Q: What chemical problem does this zinc-ribbon domain protein pose for an antibody Fv?

A: Its strands and loops mix charged, polar and hydrophobic groups. A binder has to cover the greasy ones while replacing the hydrogen bonds that the others make with water. All structures and binding changes here are computed, and none is measured.

Q: These are the sequences.

Target: MFCFKCGAQLPDESMFCPKCGTKVQGDPVPASQTYTLTLDRASQVYVANPPIKVVIDGSIRLSVDNGKTEQVELAPGSHKIELAASFRSAKVDVDLQRDTLIRIGFSRLTGKLTTEVV

Starting Fv: VH: EVQLQQSGAELVRPGALVKLSCKASGFPATSYLIHWVKQRPEQGLEWIGWIQPGRRVKIYDPRFRGKASITADTSSNTAYLQLSSLTSEDAAVYYCATDPTGIGRYMDYWGQGTTLTVSA VL: DIQMTQSPSSLFASLGGKVTITCKASQDNSKRFAWFQHKPGKGPRLLIHYTKKPEPGIPSRFSGSGSGRDYSFSISNLEPEDIATYYCLQGEPPSTFGGGTKLEIK

Backbone model:
């Protein structure tokens, strides 16, 4: 086998590269393990449709327009998602352990900002 | 002082893959947001996306999903932009830029740019 | 994503004069606007962030203003080193640059 980091040739049963110290067998340590959070906003033609402002973990900011889908890659684990549009808001806590979709929009009955973790 | 040193010019064929680098000094890359920006002649600047390696967060402009992959190697303080399935529309100067505070500031420091040429 | 309309695409001005560049966003982004100067052969330079806050070392003749969807950037007392292309940026991901304004000084 070969070390994926430095290219040194290794015995096939090696756990660590003797040249650079990298772990070469066993559960890989992902250099940047992430899951994709998808914010999916269906088009709503008969409701006022301001952009939905999203803040993740207090600092990651994006917006989702009517009928658009936005994606962000995040570390596994707990994330706090805050959504706002005009004077409406919602909060969603998600434990991100796989690629996850949140459907967002406005209730046709109440006008409230809605969320559904799928 | 914060500095971003980008890899040298690349000449590649259509359909190929290229990986551009941006080495940070004066700060650890794990503490900052690293942006990538494309500039084509006569077409101005296009934001590709950013990575915050310490928080393992990436965001891409939808136009670059499937085209661009942003990664970082924290041991070398280097961010990377990988571009796949190259076409003439990918020929551009590519910049990396950073917000060394990680909060509320915009691309304070820029690399010198890397020119990518795509030709048969 | 937020579309940016930057006007004008080019300007001619005199030394010592004043110019104003505008950007209109397709939606309100809570004043998360920045202005950049770009000269050939160099990376862009951040001048103004959060609509009107200058970066350290930026001369006071550079200024920004705006709110909602309408933002402007002005240079007074134009100097030869101000010959450049200027870009607005809305800073909420996915971030969007304006089309640029090429400034020439006669």
């Amino acid at each position: 086998m070969f070390c994926f980091k430095c290219g040194a040739q290794l015995p096939d049963e090696s756990m660590f590269c003797p040249k650079c110290g990298t772990k070469v067998q066993g559960d890989p340590v992902p250099a940047s393990q992430t899951y994709t959070l998808t914010l999916d906003r269906a088009s709503q033609v008969y409701v006022a449709n301001p952009p939905i402002k999203v803040v993740i973990d207090g600092s990651i900011r994006l917006s989702v327009d009517n009928g658009k889908t936005e994606q962000v890659e995040l570390a596994p684990g707990s994330h706090k998602i805050e959504l706002a549009a005009s004077f409406r808001s919602a909060k969603v806590d998600v434990d991100l352990q796989r690629d996850t979709l949140i459907r967002i929009g406005f209730s046709r009955l109440t006008g409230k900002l809605t969320t559904e973790v799928v | 002082e914060v500095q971003l040193q980008q890899s040298g010019a690349e000449l590649v064929r259509p359909g190929a893959l290229v990986k551009l680098s941006c080495k940070a000094s004066g700060f650890p890359a794990t503490s900052y947001l690293i942006h990538w920006v494309k500039q084509r002649p006569e077409q101005g600047l296009e934001w590709i996306g950013w990575i915050q390696p310490g928080r393992r967060v990436k965001i891409y402009d939808p136009r670059f999903r499937g085209k661009a992959s942003i990664t970082a190697d924290t041991s070398s303080n280097t961010a990377y932009l990988q571009l796949s399935s190259l076409t003439s529309e990918d020929a551009a100067v590519y910049y990396c830029a950073t917000d060394p505070t990680g909060i509320g500031r915009y691309m304070d420091y820029w690399g010198q740019g890397t020119t990518l040429t795509v030709s048969a | 994503d937020i579309q940016m309309t930057q006007s004008p695409s080019s300007l001619f001005a005199s030394l010592g004069g004043k110019v104003t560049i505008t950007c209109k966003a397709s939606q309100d982004n809570s004043k998360r606007f920045a202005w950049f100067q770009h000269k050939p052969g160099k990376g862009p330079r951040l001048l103004i962030h959060y609509t009107k806050k200058p970066e350290p070392g930026i001369p006071s003749r550079f200024s920004g203003s705006g709110s909602g969807r309408d933002y402007s950037f002005s240079i007074s007392n134009l100097e030869p080193e101000d010959i450049a292309t200027y870009y607005c940026l809305q800073g909420e991901p996915p971030s969007t640059f304006g089309g640029g304004t090429k400034l020439e000084i006669k």

How do we refer to their residues?

A: H: and L: mark the binder's heavy and light chains, each numbered sequentially, and unprefixed residues are the target's. Each design is built on and compared with the reference, the best so far. Initially that is the starting Fv, which has no reliably predicted binding position.

Q: Do H:Arg56 to Glu, H:Lys58 to Asp and L:Asp28 to Thr together impair binding?

A: Yes, predicted binding is impaired. Two positive charges in CDR-H2 turn negative, and CDR-L1 loses an acid. Neither design docks convincingly, so contacts cannot explain the loss.

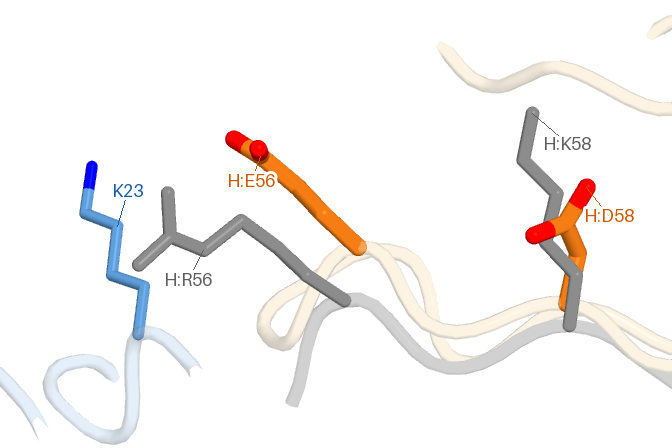
H:Arg56 to Glu and H:Lys58 to Asp are shown near target Lys23, with old side chains gray, new ones orange and target residues blue. Each close-up shows one of several predicted models, with close polar atoms joined by dashes; the description keeps to bonds found in a majority of the models.

Q: Is H:Lys58 to Asn alone likely to make the binder stickier?

A: No, likely less sticky. A shorter, neutral amide replaces the long, positive side chain, and the placement remains uncertain.

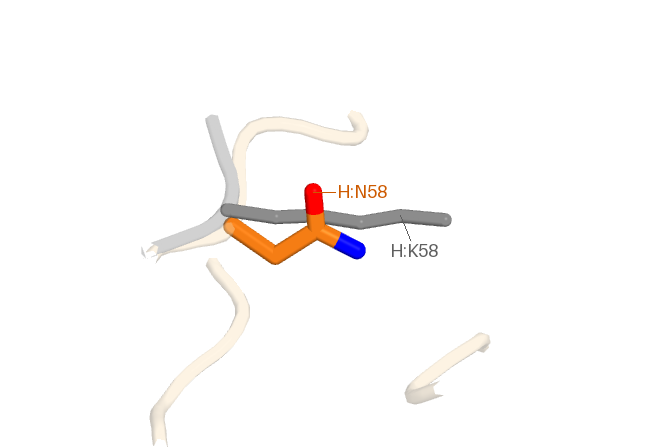
H:Lys58 to Asn is shown with no target residue close enough to draw.

Q: With H:Arg55 to Ile, L:Gln27 to Arg and L:Pro94 to Asn, is affinity gained or lost?

A: Predicted affinity is lost. CDR-H2, CDR-L1 and CDR-L3 all change at once, and without a dependable complex the loss cannot be traced to any of them.

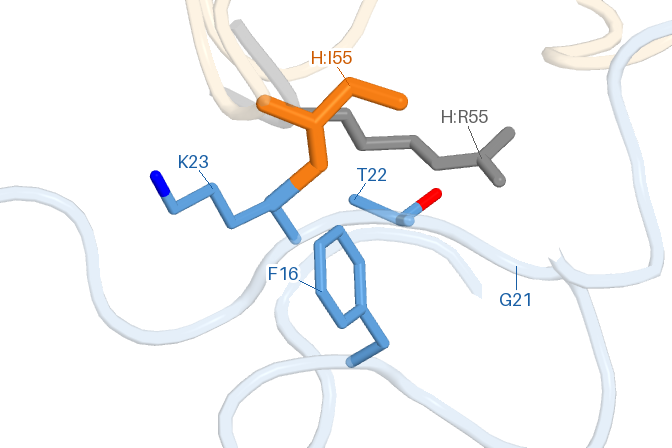
H:Arg55 to Ile is shown with target Phe16, Gly21, Thr22 and Lys23.

Q: Any binding benefit from H:Arg55 to Gly, H:Arg56 to Asn and L:Asp28 to Arg?

A: None; the set is a predicted liability. Docking is still unresolved, and the starting Fv remains the reference. Every design so far removes positive charge from CDR-H2, which hints that it matters there.

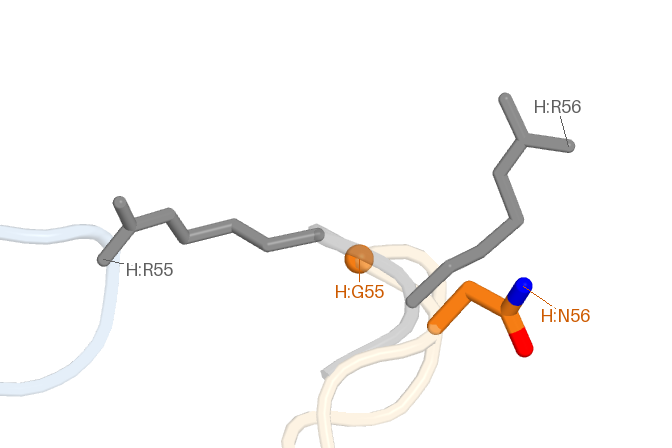
H:Arg55 to Gly and H:Arg56 to Asn are shown with no target residue in drawing range.

Q: Do H:Lys58 to Arg and L:Pro93 to Leu impair binding?

A: No, they improve predicted binding, and both enter the reference. A defined complex now appears. H:Arg58 lies against target Glu73, forming a salt bridge and a backbone-to-backbone hydrogen bond with it. In CDR-L3, the backbone of L:Leu93 bonds to that of target Arg61. Arginine offers a broader charged group than lysine, and leucine has the backbone NH that proline lacks. Either could help, but their contributions are not separated.

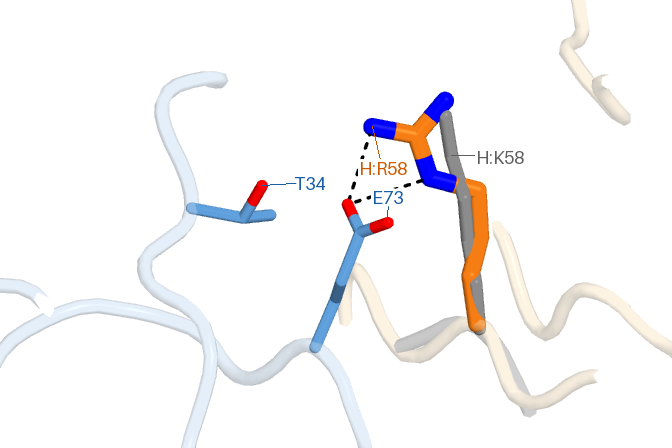
H:Lys58 to Arg is shown with target Thr34 and Glu73.

Q: Is H:Gly104 to Gln likely to make the binder stickier?

A: Yes, likely stickier, and the reference takes it on. The CDR-H3 glycine has no lasting contact, whereas glutamine hydrogen-bonds to the backbone of target Ser59 and rests against Ile60. That reach seems to outweigh losing the salt bridge from H:Arg65 to target Glu70 and the contact of H:Thr101 with target Pro11.

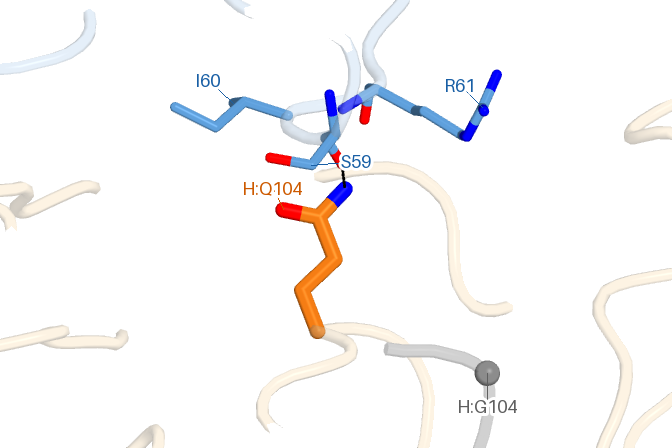
H:Gly104 to Gln is shown with target Ser59, Ile60 and Arg61.

Q: Does the H:Arg55 to His design gain or lose affinity?

A: It loses a great deal of predicted affinity. The arginine hydrogen-bonds to target Ser59, and with histidine the complex can no longer be placed reliably. A shorter, mostly neutral side chain probably cannot do the same job.

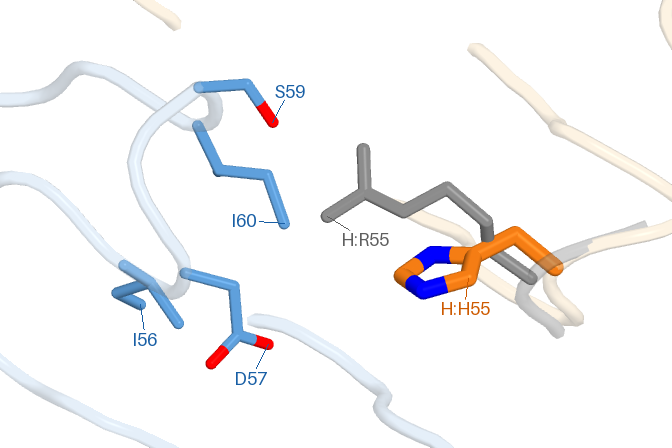
H:Arg55 to His is overlaid on the reference complex beside target Asp57, Ser59 and Ile60.

Q: Any benefit from H:Arg58 to Asn?

A: None; it is a large predicted liability, and the docking becomes uncertain. Asparagine could in principle keep the backbone bond to target Glu73, but it cannot form the salt bridge. Since it also fares worse than lysine in the starting Fv, length and positive charge both plausibly count here.

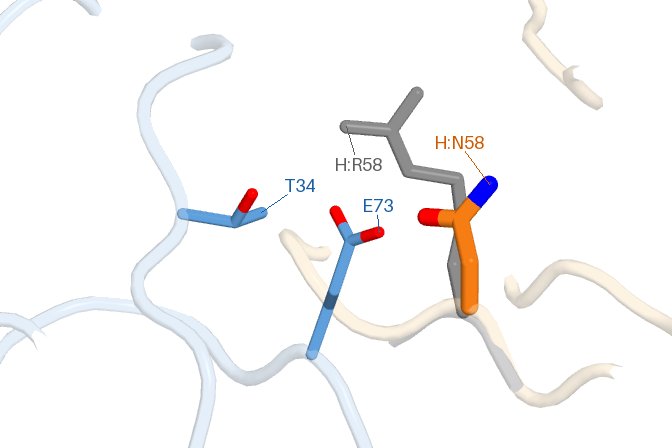
H:Arg58 to Asn is overlaid on the reference complex beside target Thr34 and Glu73.

Q: Does L:Gln27 to Thr impair binding?

A: No, predicted binding stays about the same, and the reference keeps glutamine. Both residues lie against target Pro51, but threonine gives up the hydrogen bonds to Lys53, Ser63 and Asp65. Meanwhile H:Arg65 regains its salt bridge to target Glu70. That may compensate, or the lost bonds may be worth little more than bonds to water.

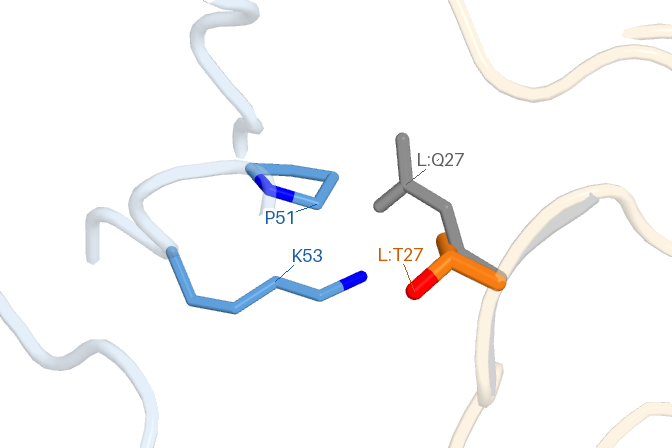
L:Gln27 to Thr is shown with target Pro51 and Lys53.

Q: Is H:Arg56 to Gly likely to make the binder stickier?

A: No, likely far less sticky. The arginine hydrogen-bonds to the backbone of target Pro30 and Ala31, lies along Ala31, Ser32 and Ala75, and pairs its own backbone with that of Ala75. It thus spans two target loops. Glycine removes the side chain and probably loosens CDR-H2, and no trustworthy complex remains.

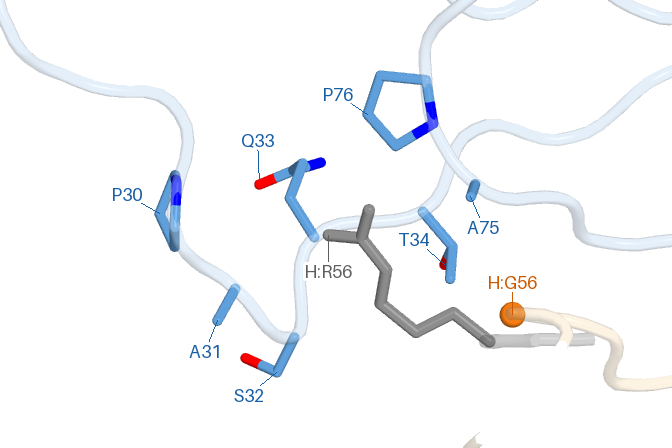
H:Arg56 to Gly is overlaid on the reference complex among target Pro30, Ala31, Ser32 and Ala75.

Q: Is affinity gained or lost with L:Pro94 to Ser?

A: Predicted affinity falls sharply, and the binder has no settled position. The proline only grazes target Glu70, so direct contact does not explain the loss. Its ring may hold CDR-L3 in shape.

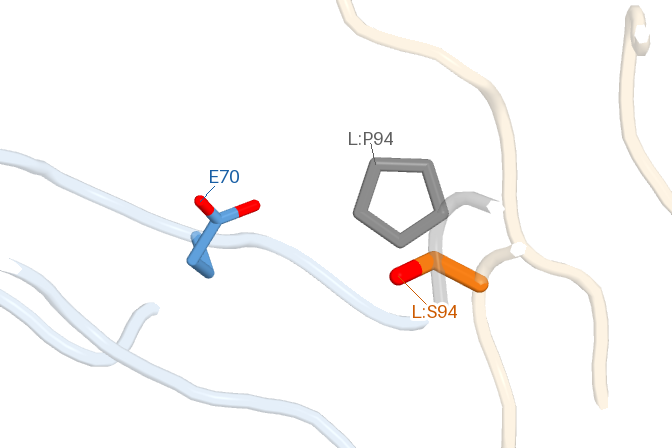
L:Pro94 to Ser is overlaid on the reference complex near target Glu70.

Q: Any benefit from L:Pro94 to Leu?

A: None; this too is a large predicted liability, with no reliable docking. A small polar residue and a larger hydrophobic one both fall short, which supports the inference that proline's backbone constraint is what matters.

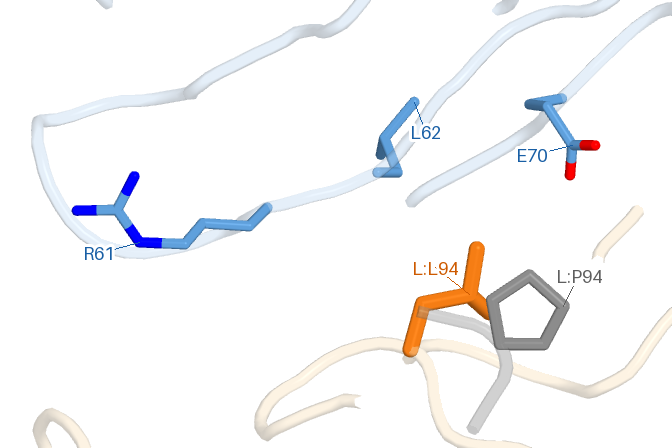
L:Pro94 to Leu is overlaid on the reference complex near target Arg61, Leu62 and Glu70.

Q: Do H:Arg56 to Asp, L:Asp28 to Tyr and L:Glu92 to Val impair binding?

A: Yes, predicted binding is severely impaired, and the complex is no longer well defined. In the reference, H:Arg56 spans the target loops, the backbone of L:Asp28 bonds to target Lys53, and L:Glu92 forms a salt bridge with that lysine. Losing H:Arg56 could be enough, given the glycine result, but the three effects cannot be untangled.

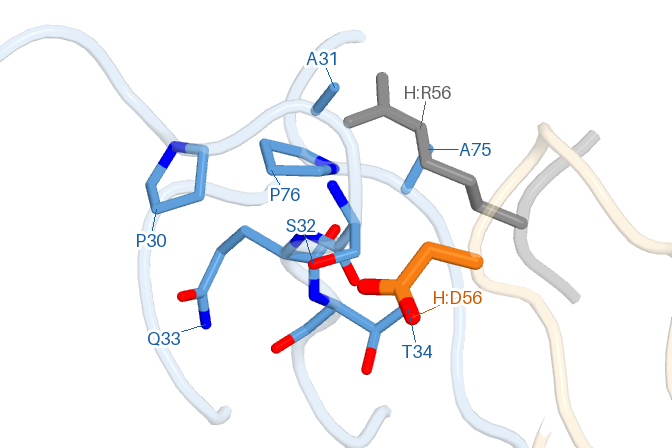
H:Arg56 to Asp is overlaid on the reference complex among target Pro30, Ala31, Ser32 and Ala75.

Q: Is L:Glu92 to Ala likely to make the binder stickier?

A: No, likely less sticky. Besides its salt bridge, the glutamate lies against target Lys53, Arg61 and Leu62. Alanine only brushes Arg61, and L:Gln27 also loses its hydrogen bond to Lys53. Charge and bulk disappear together, so either could be the cause.

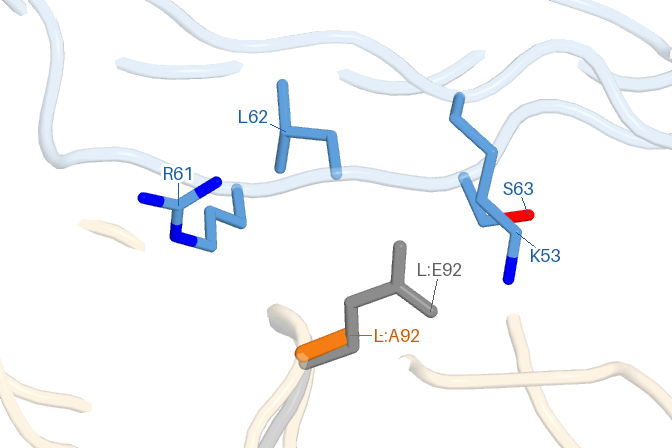
L:Glu92 to Ala is shown with target Lys53, Arg61, Leu62 and Ser63.

Q: Does the L:Glu92 to Ile design gain or lose affinity?

A: It gains predicted affinity and becomes the reference. Isoleucine fits against target Arg61, Leu62 and Ser63, although the Lys53 salt bridge goes and H:Arg56 loses its bond to the target Pro30 backbone. Taken with alanine, this suggests that covering the strand matters more than pairing charges. Valine appears only alongside other mutations, so it does not test that idea.

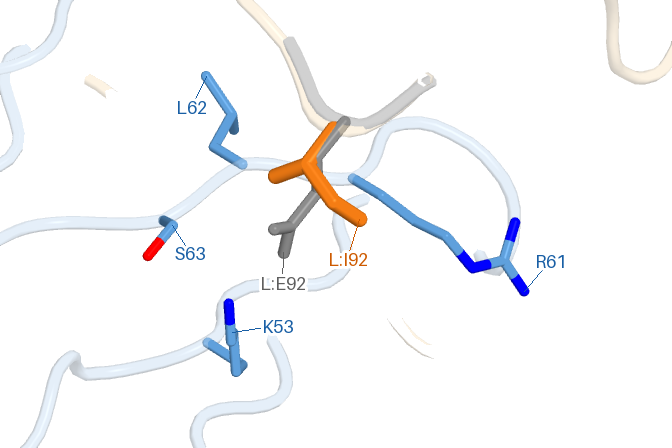
L:Glu92 to Ile is shown with target Lys53, Arg61, Leu62 and Ser63.

Q: Any benefit from H:Gln52 to Leu?

A: None; it is a large predicted liability. Neither residue keeps a stable contact with the target, so the interface gives no explanation. Glutamine may support the shape of CDR-H2.

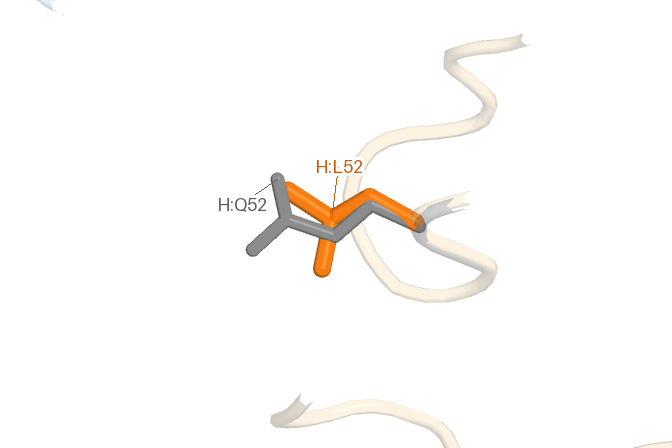
H:Gln52 to Leu is shown with no target residue near enough to draw.

Q: Do H:Thr30 to Ala, H:Val57 to Ala and H:Gly102 to Glu impair binding?

A: No, they improve predicted binding, and all three join the reference. H:Thr30 in CDR-H1 has no lasting target contact, nor does its replacement. H:Val57 sits against target Ile60 and Leu74, while alanine only skims those and Glu73. H:Glu102 lightly touches target Ser59, where glycine had no persistent contact, and H:Arg56 recovers its bond to the Pro30 backbone. These small shifts do not clearly explain the gain, and no single mutation can be credited.

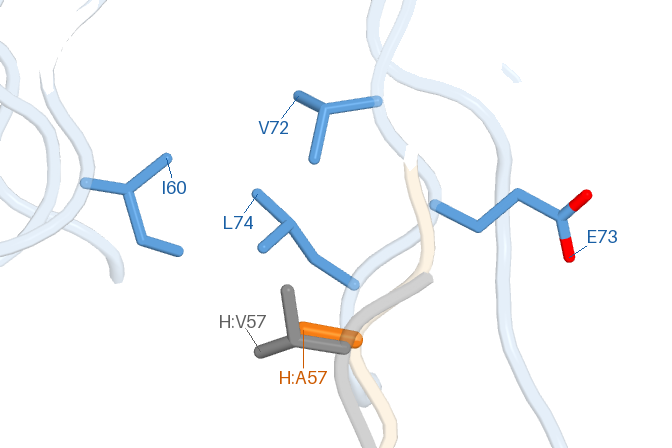
H:Val57 to Ala is shown with target Ile60, Val72, Glu73 and Leu74.

Q: Which design is best overall?

A: That last one, with far better predicted binding than the start and a moderately confident interface. It carries H:Ala30, H:Ala57, H:Arg58, H:Glu102, H:Gln104, L:Ile92 and L:Leu93.

Final Fv: VH: EVQLQQSGAELVRPGALVKLSCKASGFPAASYLIHWVKQRPEQGLEWIGWIQPGRRARIYDPRFRGKASITADTSSNTAYLQLSSLTSEDAAVYYCATDPTEIQRYMDYWGQGTTLTVSA VL: DIQMTQSPSSLFASLGGKVTITCKASQDNSKRFAWFQHKPGKGPRLLIHYTKKPEPGIPSRFSGSGSGRDYSFSISNLEPEDIATYYCLQGILPSTFGGGTKLEIK

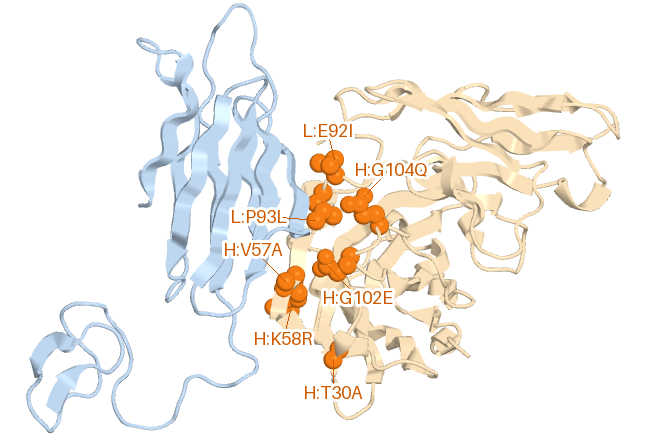
The final complex shows the target in pale blue, the binder in pale orange and side chains changed from the start as orange spheres.

Q: What does this target want from a binder?

A: The predictions favor long, positive hydrogen-bond donors in CDR-H2: H:Arg55 for target Ser59, H:Arg56 for the loop backbone around Ala31, and H:Arg58 for Glu73. They also favor hydrophobic cover of the target strand from Ile60 to Ser63, supplied by H:Trp50, H:Ile59, L:Ile92 and L:Leu93. Backbone pairing adds to this, with L:Leu93 bonding to target Arg61 and Ser63, H:Arg56 to Ala75, and H:Arg58 to Glu73.

H:Gln104 is favored when introduced, though its contacts are not evident in the final complex, and L:Gln27 tolerates threonine. The predictions weigh against shortening or neutralizing the CDR-H2 arginines, shrinking L:Ile92 to alanine, or replacing L:Pro94 or H:Gln52, which seem to matter despite little or no contact with the target.